A proline set within a helix, with small hydrophobic residues beside it and glutamates and lysines around them, marks this site on a MarR-family DNA-binding transcriptional regulator from Bacteroidota. The binder is a nanobody of 121 residues. Every structure and binding effect described here is a computational prediction, with nothing measured.

Target sequence: MSEDFLIEMGYAGLTGRLKRLSDAFMYQTRDFYREHDSEIEPNWHMIFLLLQKNETMTVTEIADALQLSHPAIVKLINKMKKRGYINSNLDPKDNRRYNLVLSQKAKKELPVLEAYWEAGNKALEEMLEHNTLLLEQLEQLEARMAEADFKTRMDKLLINE

Starting nanobody: QVQLQESGGGLVQAGGSLRLSCAASGRTLDNFITGWFRQAPGTEREFVAAIVLIIDKTYYADSVKGRFTISIDKAKNTVYLQMNSLKPEDTAVYYCAALDLSRKSPEYRYWGQGTQVTVSS

In silico complex, binder last:
Amino acid sequence: MSEDFLIEMGYAGLTGRLKRLSDAFMYQTRDFYREHDSEIEPNWHMIFLLLQKNETMTVTEIADALQLSHPAIVKLINKMKKRGYINSNLDPKDNRRYNLVLSQKAKKELPVLEAYWEAGNKALEEMLEHNTLLLEQLEQLEARMAEADFKTRMDKLLINE
Amino acid sequence: QVQLQESGGGLVQAGGSLRLSCAASGRTLDNFITGWFRQAPGTEREFVAAIVLIIDKTYYADSVKGRFTISIDKAKNTVYLQMNSLKPEDTAVYYCAALDLSRKSPEYRYWGQGTQVTVSS
Repeated sequence: MSEDFLIEMGYAGLTGRLKRLSDAFMYQTRDFYREHDSEIEPNWHMIFLLLQKNETMTVTEIADALQLSHPAIVKLINKMKKRGYINSNLDPKDNRRYNLVLSQKAKKELPVLEAYWEAGNKALEEMLEHNTLLLEQLEQLEARMAEADFKTRMDKLLINE
Repeated sequence: QVQLQESGGGLVQAGGSLRLSCAASGRTLDNFITGWFRQAPGTEREFVAAIVLIIDKTYYADSVKGRFTISIDKAKNTVYLQMNSLKPEDTAVYYCAALDLSRKSPEYRYWGQGTQVTVSS
């Protein structure tokens, strides 16, 4: 047997390889942050970017922008609030709406964090040998999934067998 | 390992302009965050502006945004703070500081001696 069965399996191993790579990047990025005395988590990066781009957002707006579930975003936001990176304020015009903003702590740390994120971008570019082939293939797969999702494509193939 | 020397402070009327310089020696600023902080008597030191050279990005405190511009002259290894539309509230000692991104625990470790800026009403 080969040393890597998921590679050996071709298409059958593809989703396993994607998950394995995603997990490896998350773990290695967390190690980098801890070694540099940063307490942030890798999956907070996209929320930092959204709140930089927008003055305020609700949990629902963040969930919609990231195409993640509302409960998943609530968990991330609560962790970020507990560590002092996000403040929430009750909307003065709607007492059931909480507006989320980056804290002063977050704004102070952003120059260093953005430098770390750029180092990550450059490391990925180097690992991919400065080409865009993977990005292009991901774009193609995402477009095909938007046309018809994976379940729908599987169903069609079973009917037309 | 890097030494910082500020210059360009002085007395200026409200609405006026002033340019501070921070000359760095010992090392080039390529892998540093270089910034300006200020402190008025009886207050804590506050962040004013920073430049992160490796990403070519600048950051500003809300109180100075639109009025102050940070820039760098790589050939002179010097960072500038252009201060326009000065207000009496801008009166403070201004400190240049640098943070070495290559360190595992990055913080502003290098500080100049400060330069006094006084804005008269």

Numbering runs sequentially along each chain and follows no antibody scheme. In the starting model, CDR1 and CDR2 meet the target helix around that proline, P111, while CDR3 touches the same helix and reaches across to the target's E35 and D37. Each trial mutates the current lead, initially the starting nanobody, and is compared with it.

## Trial 1: I33V

I33V brings no real change in predicted affinity. The isoleucine in CDR1 rests against the target's P111 and V112, and valine, one carbon smaller, still reaches both. Nearby, the binder's I55 picks up the target's A115, and its Y59 picks up L110. The extra carbon appears dispensable, and the lead keeps isoleucine.

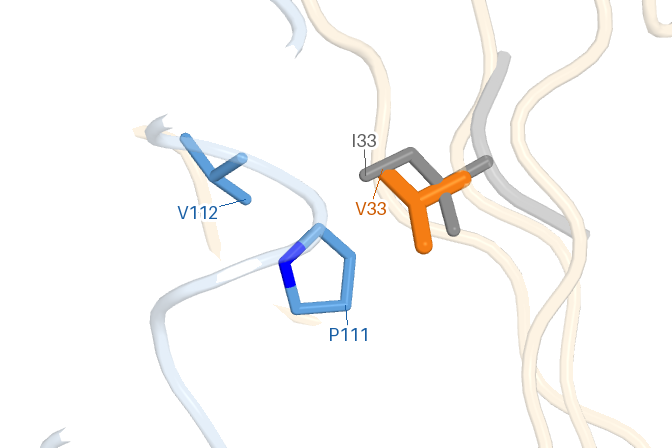
I33V beside the target's P111 and V112, with the old side chain in gray, the new one in orange and target residues in blue. Only one of the repeated predictions is pictured each time, with dashes for its possible hydrogen bonds; the text goes by what most predictions agree on, which may be fewer bonds.

## Trial 2: S105T

Swapped into the current lead, S105T leaves predicted binding about where it was. This CDR3 serine hydrogen-bonds to D37 in a target loop, and threonine, which also has a hydroxyl, does the same. The salt bridge from the binder's K104 to the target's E35 disappears at no evident cost. Serine stays.

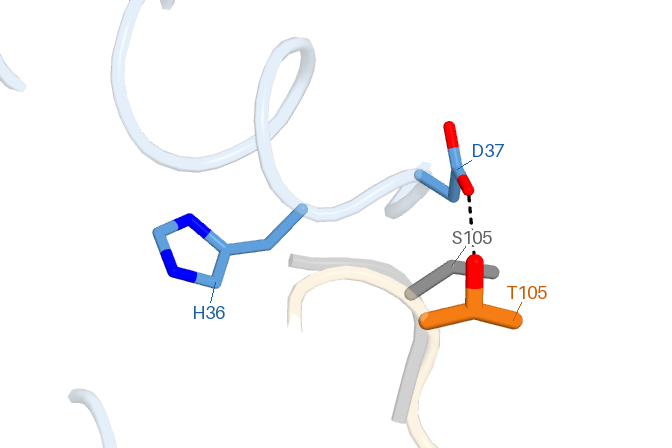
S105T with the target's H36 and D37.

## Trial 3: Y59V

Carrying Y59V, the binder is expected to attach less firmly. The CDR2 tyrosine lies against the target's P111 and E114 and hydrogen-bonds to the glutamate. With valine, the complex cannot be modelled with confidence. Aromatic rings stack well on proline, and a short, branched side chain probably cannot cover the same surface.

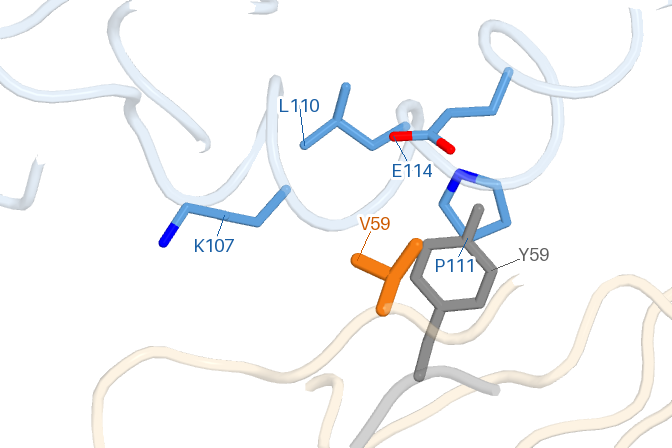
Y59V with the target's K107, L110, P111 and E114.

## Trial 4: I55P

Predicted affinity holds roughly level with I55P. The CDR2 isoleucine leans on the target's E114 and E118, whereas proline makes no consistent contact. Meanwhile, the binder's framework residues F37 and F47 come against the target's K108, and F47 also meets K107. Either the isoleucine contributes little or these contacts compensate, and the mutation is not kept.

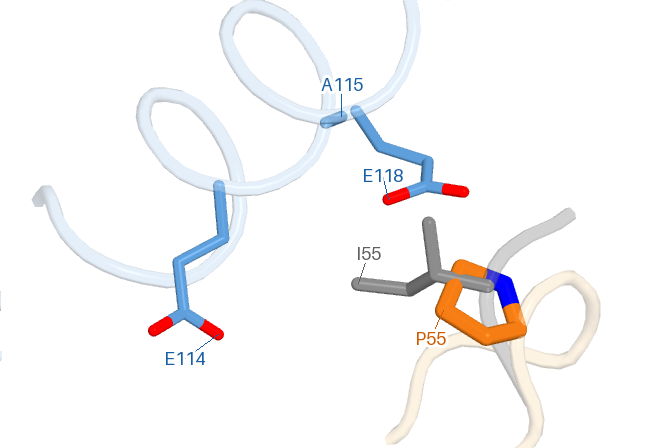
I55P with the target's E114, A115 and E118.

## Trial 5: V52T

Introduced into the current lead, V52T makes little difference to modelled binding. Valine in CDR2 touches the target's P111, and threonine, similar in shape but more polar, loses steady contact. The binder's F37 and F47 gain the target's K108, and its Y59 gains L110, which may offset the loss. The lead retains valine.

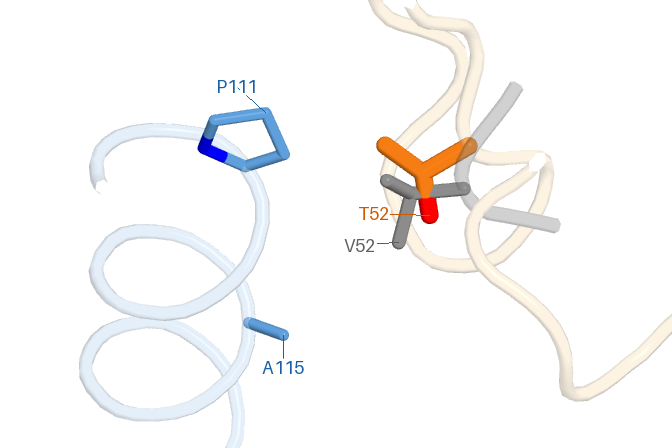
V52T with the target's P111 and A115.

## Trial 6: K104R

With K104R, the binder should hold about as firmly in the prediction. The CDR3 lysine lies along the target's E35 and forms a salt bridge with it. Arginine stays against that residue but hydrogen-bonds to its backbone instead. As in trial 2, this particular salt bridge looks expendable, and the lead is unchanged.

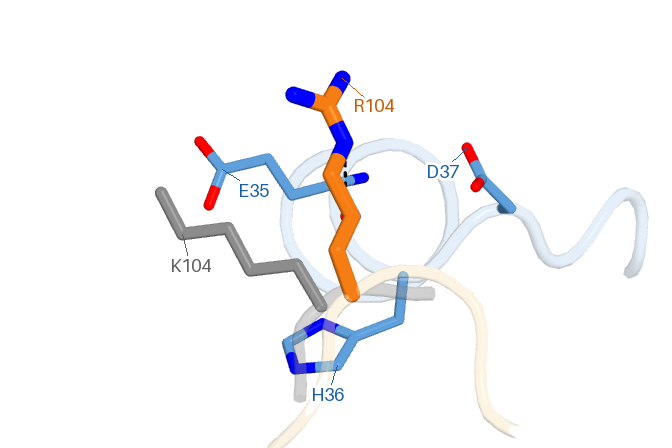
K104R with the target's E35, H36 and D37.

## Trial 7: L99G

L99G produces a large decline in predicted affinity. The CDR3 leucine makes a hydrophobic contact with the target's V112, and the glycine variant has no reliable placement on the target. Removing the side chain probably leaves a gap over the valine, and glycine may also loosen the loop.

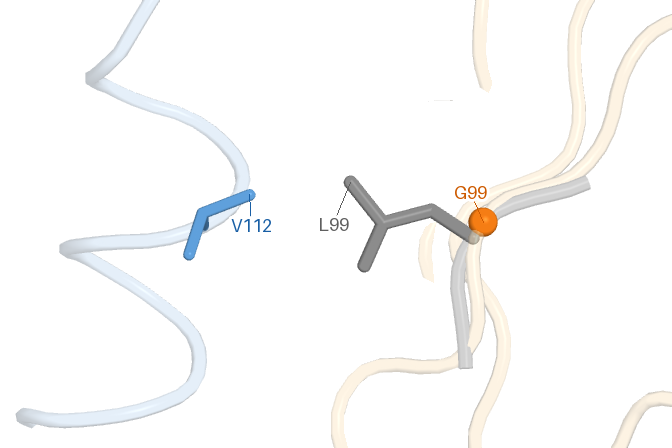
L99G beside the target's V112.

## Trial 8: L99V

Placed in the current lead, L99V weakens predicted binding. Valine is hydrophobic but shorter than leucine, and it keeps no steady contact with V112 or any other target residue. The binder's Y59 gains the target's L110, while its K104 loses the salt bridge to E35. Taken with the larger loss for glycine, this suggests that position 99 needs reach as well as hydrophobicity.

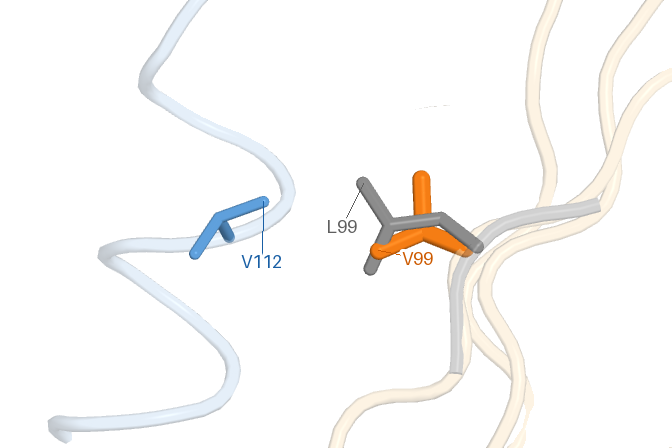
L99V beside the target's V112.

## Trial 9: L101S

Carrying L101S, the binder is predicted to attach far less firmly. This CDR3 leucine covers the target's A115, and with serine no dependable arrangement of the complex emerges. An alanine leaves room on a helix face for a larger nonpolar partner, a role that a small, polar serine presumably cannot fill.

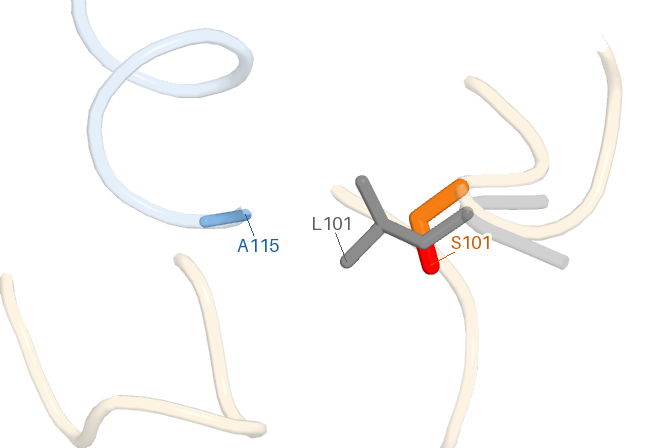
L101S beside the target's A115.

## Trial 10: K57Y

Computed affinity falls sharply with K57Y. The CDR2 lysine runs alongside the target's E114 and forms a salt bridge with it, while the tyrosine variant cannot be positioned with confidence. Losing the charge partner is a plausible cause, although the stiff, bulky ring could also be at fault.

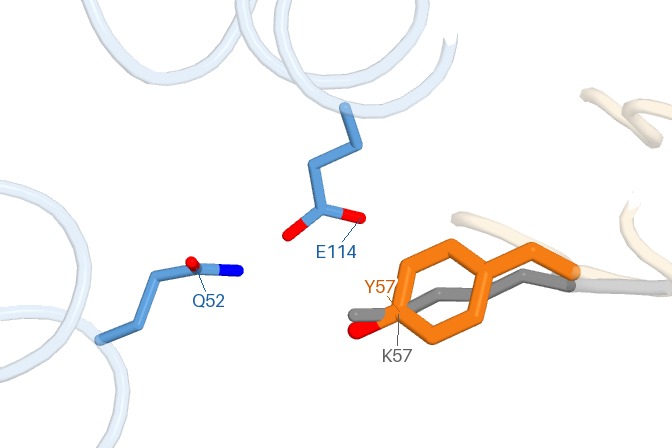
K57Y, laid onto the earlier design's pose, with the target's Q52 and E114.

## Trial 11: Y59L

Swapped into the current lead, Y59L impairs predicted binding. Leucine replaces the tyrosine that meets the target's P111 and E114, and the modelled complex becomes uncertain. It is longer than valine yet also falls short, so hydrophobicity alone seems insufficient. Both substitutions remove the ring and the hydroxyl together.

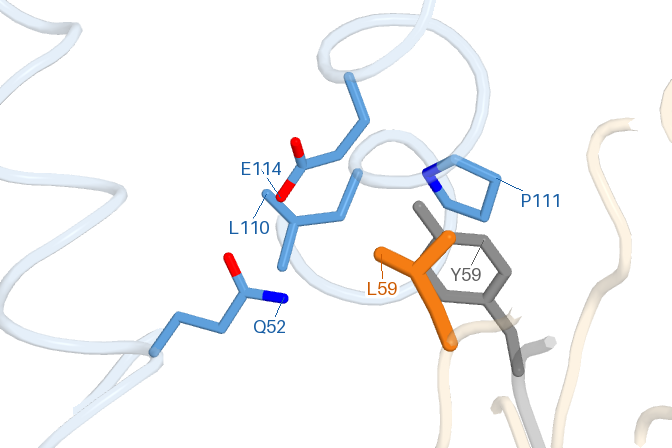
Y59L with the target's Q52, L110, P111 and E114.

## Trial 12: I33W

With I33W, the binder is expected to hold much more weakly. Isoleucine fits against the target's P111 and V112, but tryptophan yields no trustworthy model of the complex. Since valine is tolerated here, the likely problem is that the large indole crowds a snug space.

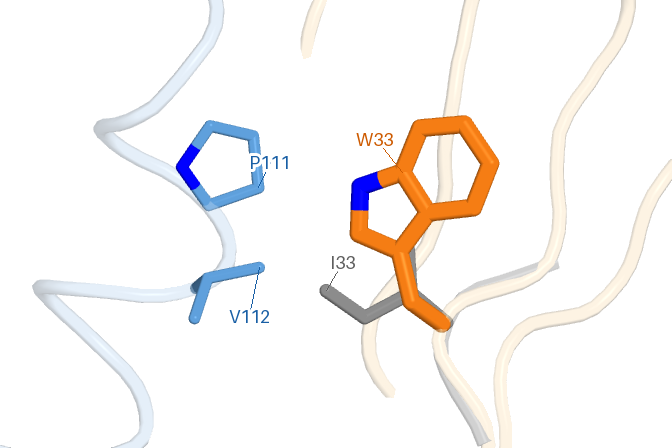
I33W, laid onto the earlier design's pose, with the target's P111 and V112.

## Trial 13: I33K

I33K brings a steep drop in predicted affinity. Lysine puts a charge where isoleucine meets the target's P111 and V112, and again the binder's placement is unreliable. Neither target residue offers a side chain that could pair with that charge. The position appears to want something both compact and nonpolar.

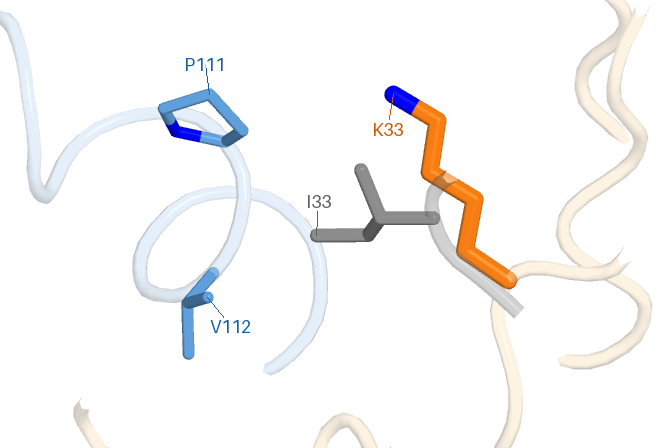
I33K with the target's P111 and V112.

## Trial 14: Y59R

Introduced into the current lead, Y59R greatly weakens modelled binding. Arginine might in principle pair with the target's E114, the tyrosine's hydrogen-bond partner, but no confident complex results. A flexible, charged side chain is probably a poor substitute for an aromatic ring over the target's P111.

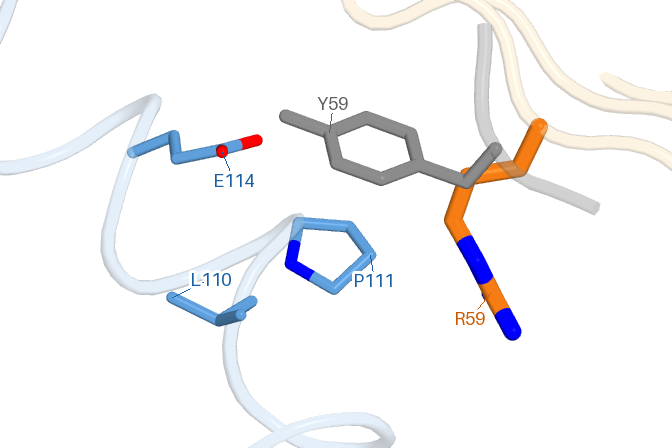
Y59R with the target's L110, P111 and E114.

## Trial 15: I54Y

Carrying I54Y, the binder is predicted to attach more firmly. Isoleucine at this CDR2 position touches only the target's A115. Tyrosine keeps that contact and extends to E118 and A119, a turn further along the helix. The small alanines probably let the ring lie close and bury more surface. I54Y becomes the current lead.

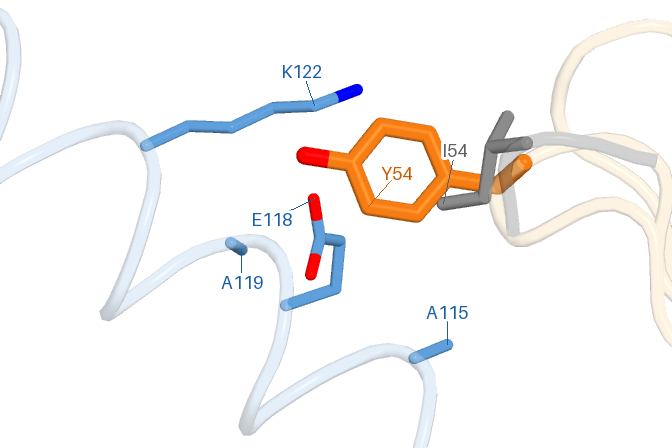
I54Y with the target's A115, E118, A119 and K122.

## Trial 16: I33V

Predicted affinity is essentially unchanged by I33V, now tested alongside the binder's Y54. Isoleucine touches the target's P111 and V112, whereas valine this time reaches only P111. The smaller side chain is again tolerated without offering an advantage, so isoleucine remains.

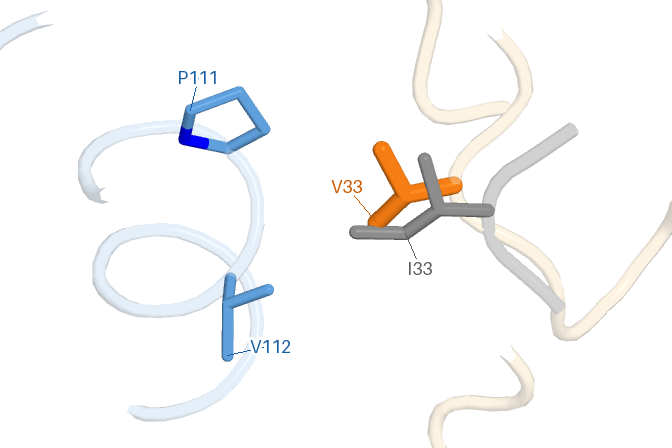
I33V with the target's P111 and V112.

## Trial 17: P106I

Swapped into the current lead, P106I boosts predicted binding. The CDR3 proline touches the target's H36, while isoleucine settles among S38, E109, V112 and Y116, spanning the target's loop and helix. The binder's A50 gains the target's P111, and its K104 gains H36. In exchange, its L101 gives up a contact with V112 that it makes in the I54Y lead, and its S105 loses the hydrogen bond to D37.

The broader, partly hydrophobic contact seems to outweigh those losses. Replacing proline also frees a backbone NH, which may help the loop settle. I54Y/P106I is now the current lead.

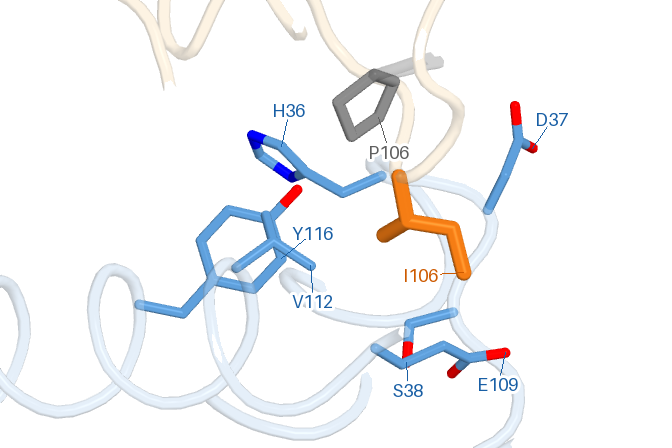
P106I with the target's H36, D37, S38, E109, V112 and Y116.

## Trial 18: Y59F

With Y59F, the binder is expected to attach more firmly. In the current lead, tyrosine lies against the target's L110, P111 and E114 and hydrogen-bonds to the glutamate. Phenylalanine loses the hydrogen bond but keeps the rest. Set beside valine, leucine and arginine, this points to the aromatic ring as the important feature. The contacts do not explain the gain itself, though the hydroxyl may cost more to strip of water than its bond repays. Y59F is kept.

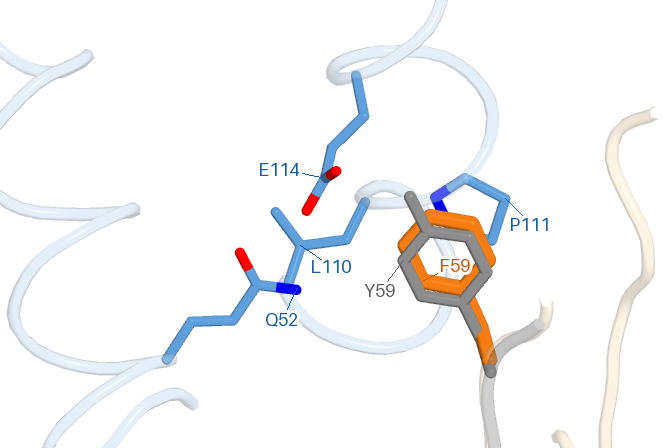
Y59F with the target's Q52, L110, P111 and E114.

## What this target wants

The best design overall is I54Y/Y59F/P106I, with a confidently modelled interface and predicted binding far stronger than at the start.

Final nanobody: QVQLQESGGGLVQAGGSLRLSCAASGRTLDNFITGWFRQAPGTEREFVAAIVLYIDKTFYADSVKGRFTISIDKAKNTVYLQMNSLKPEDTAVYYCAALDLSRKSIEYRYWGQGTQVTVSS

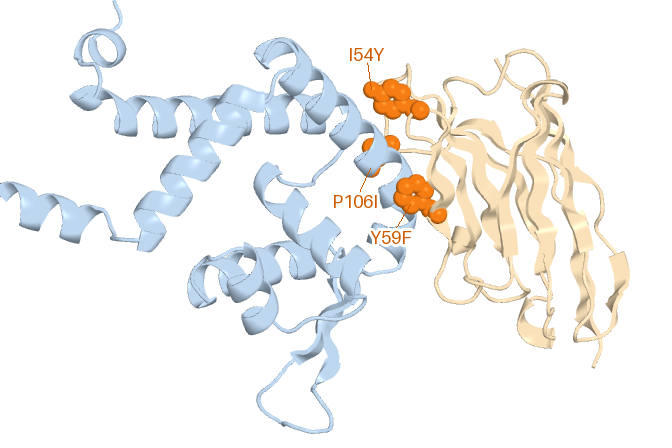
The whole final complex, with the target in pale blue, the binder in pale orange and the side chains that differ from the start as orange spheres.

The predictions favor close, nonpolar coverage of the target's helix from L110 to A119. On the binder, that means a compact isoleucine or valine at 33 against P111, leucine at 99 to reach V112, and leucine at 101 over A115. Aromatic rings suit both ends of this stretch, with phenylalanine at 59 over L110 and P111 and tyrosine at 54 over A115 and A119. Isoleucine at 106 links the helix to the target's loop and, in the final model, makes a backbone-to-backbone hydrogen bond with the target's H36.

Among the charged contacts, the binder's K57 opposite the target's E114 looks the most worth preserving, though only one replacement is tested. The final model also pairs the binder's D62 with the target's K107, and its E107 with the target's K108, but no trial probes these. Binder positions 52, 55, 104 and 105 each accept the substitution tried with little predicted effect.

The predictions argue against great bulk or charge at 33, shorter side chains at 99, a small polar residue at 101, trading the lysine at 57 for tyrosine, and giving up the aromatic ring at 59.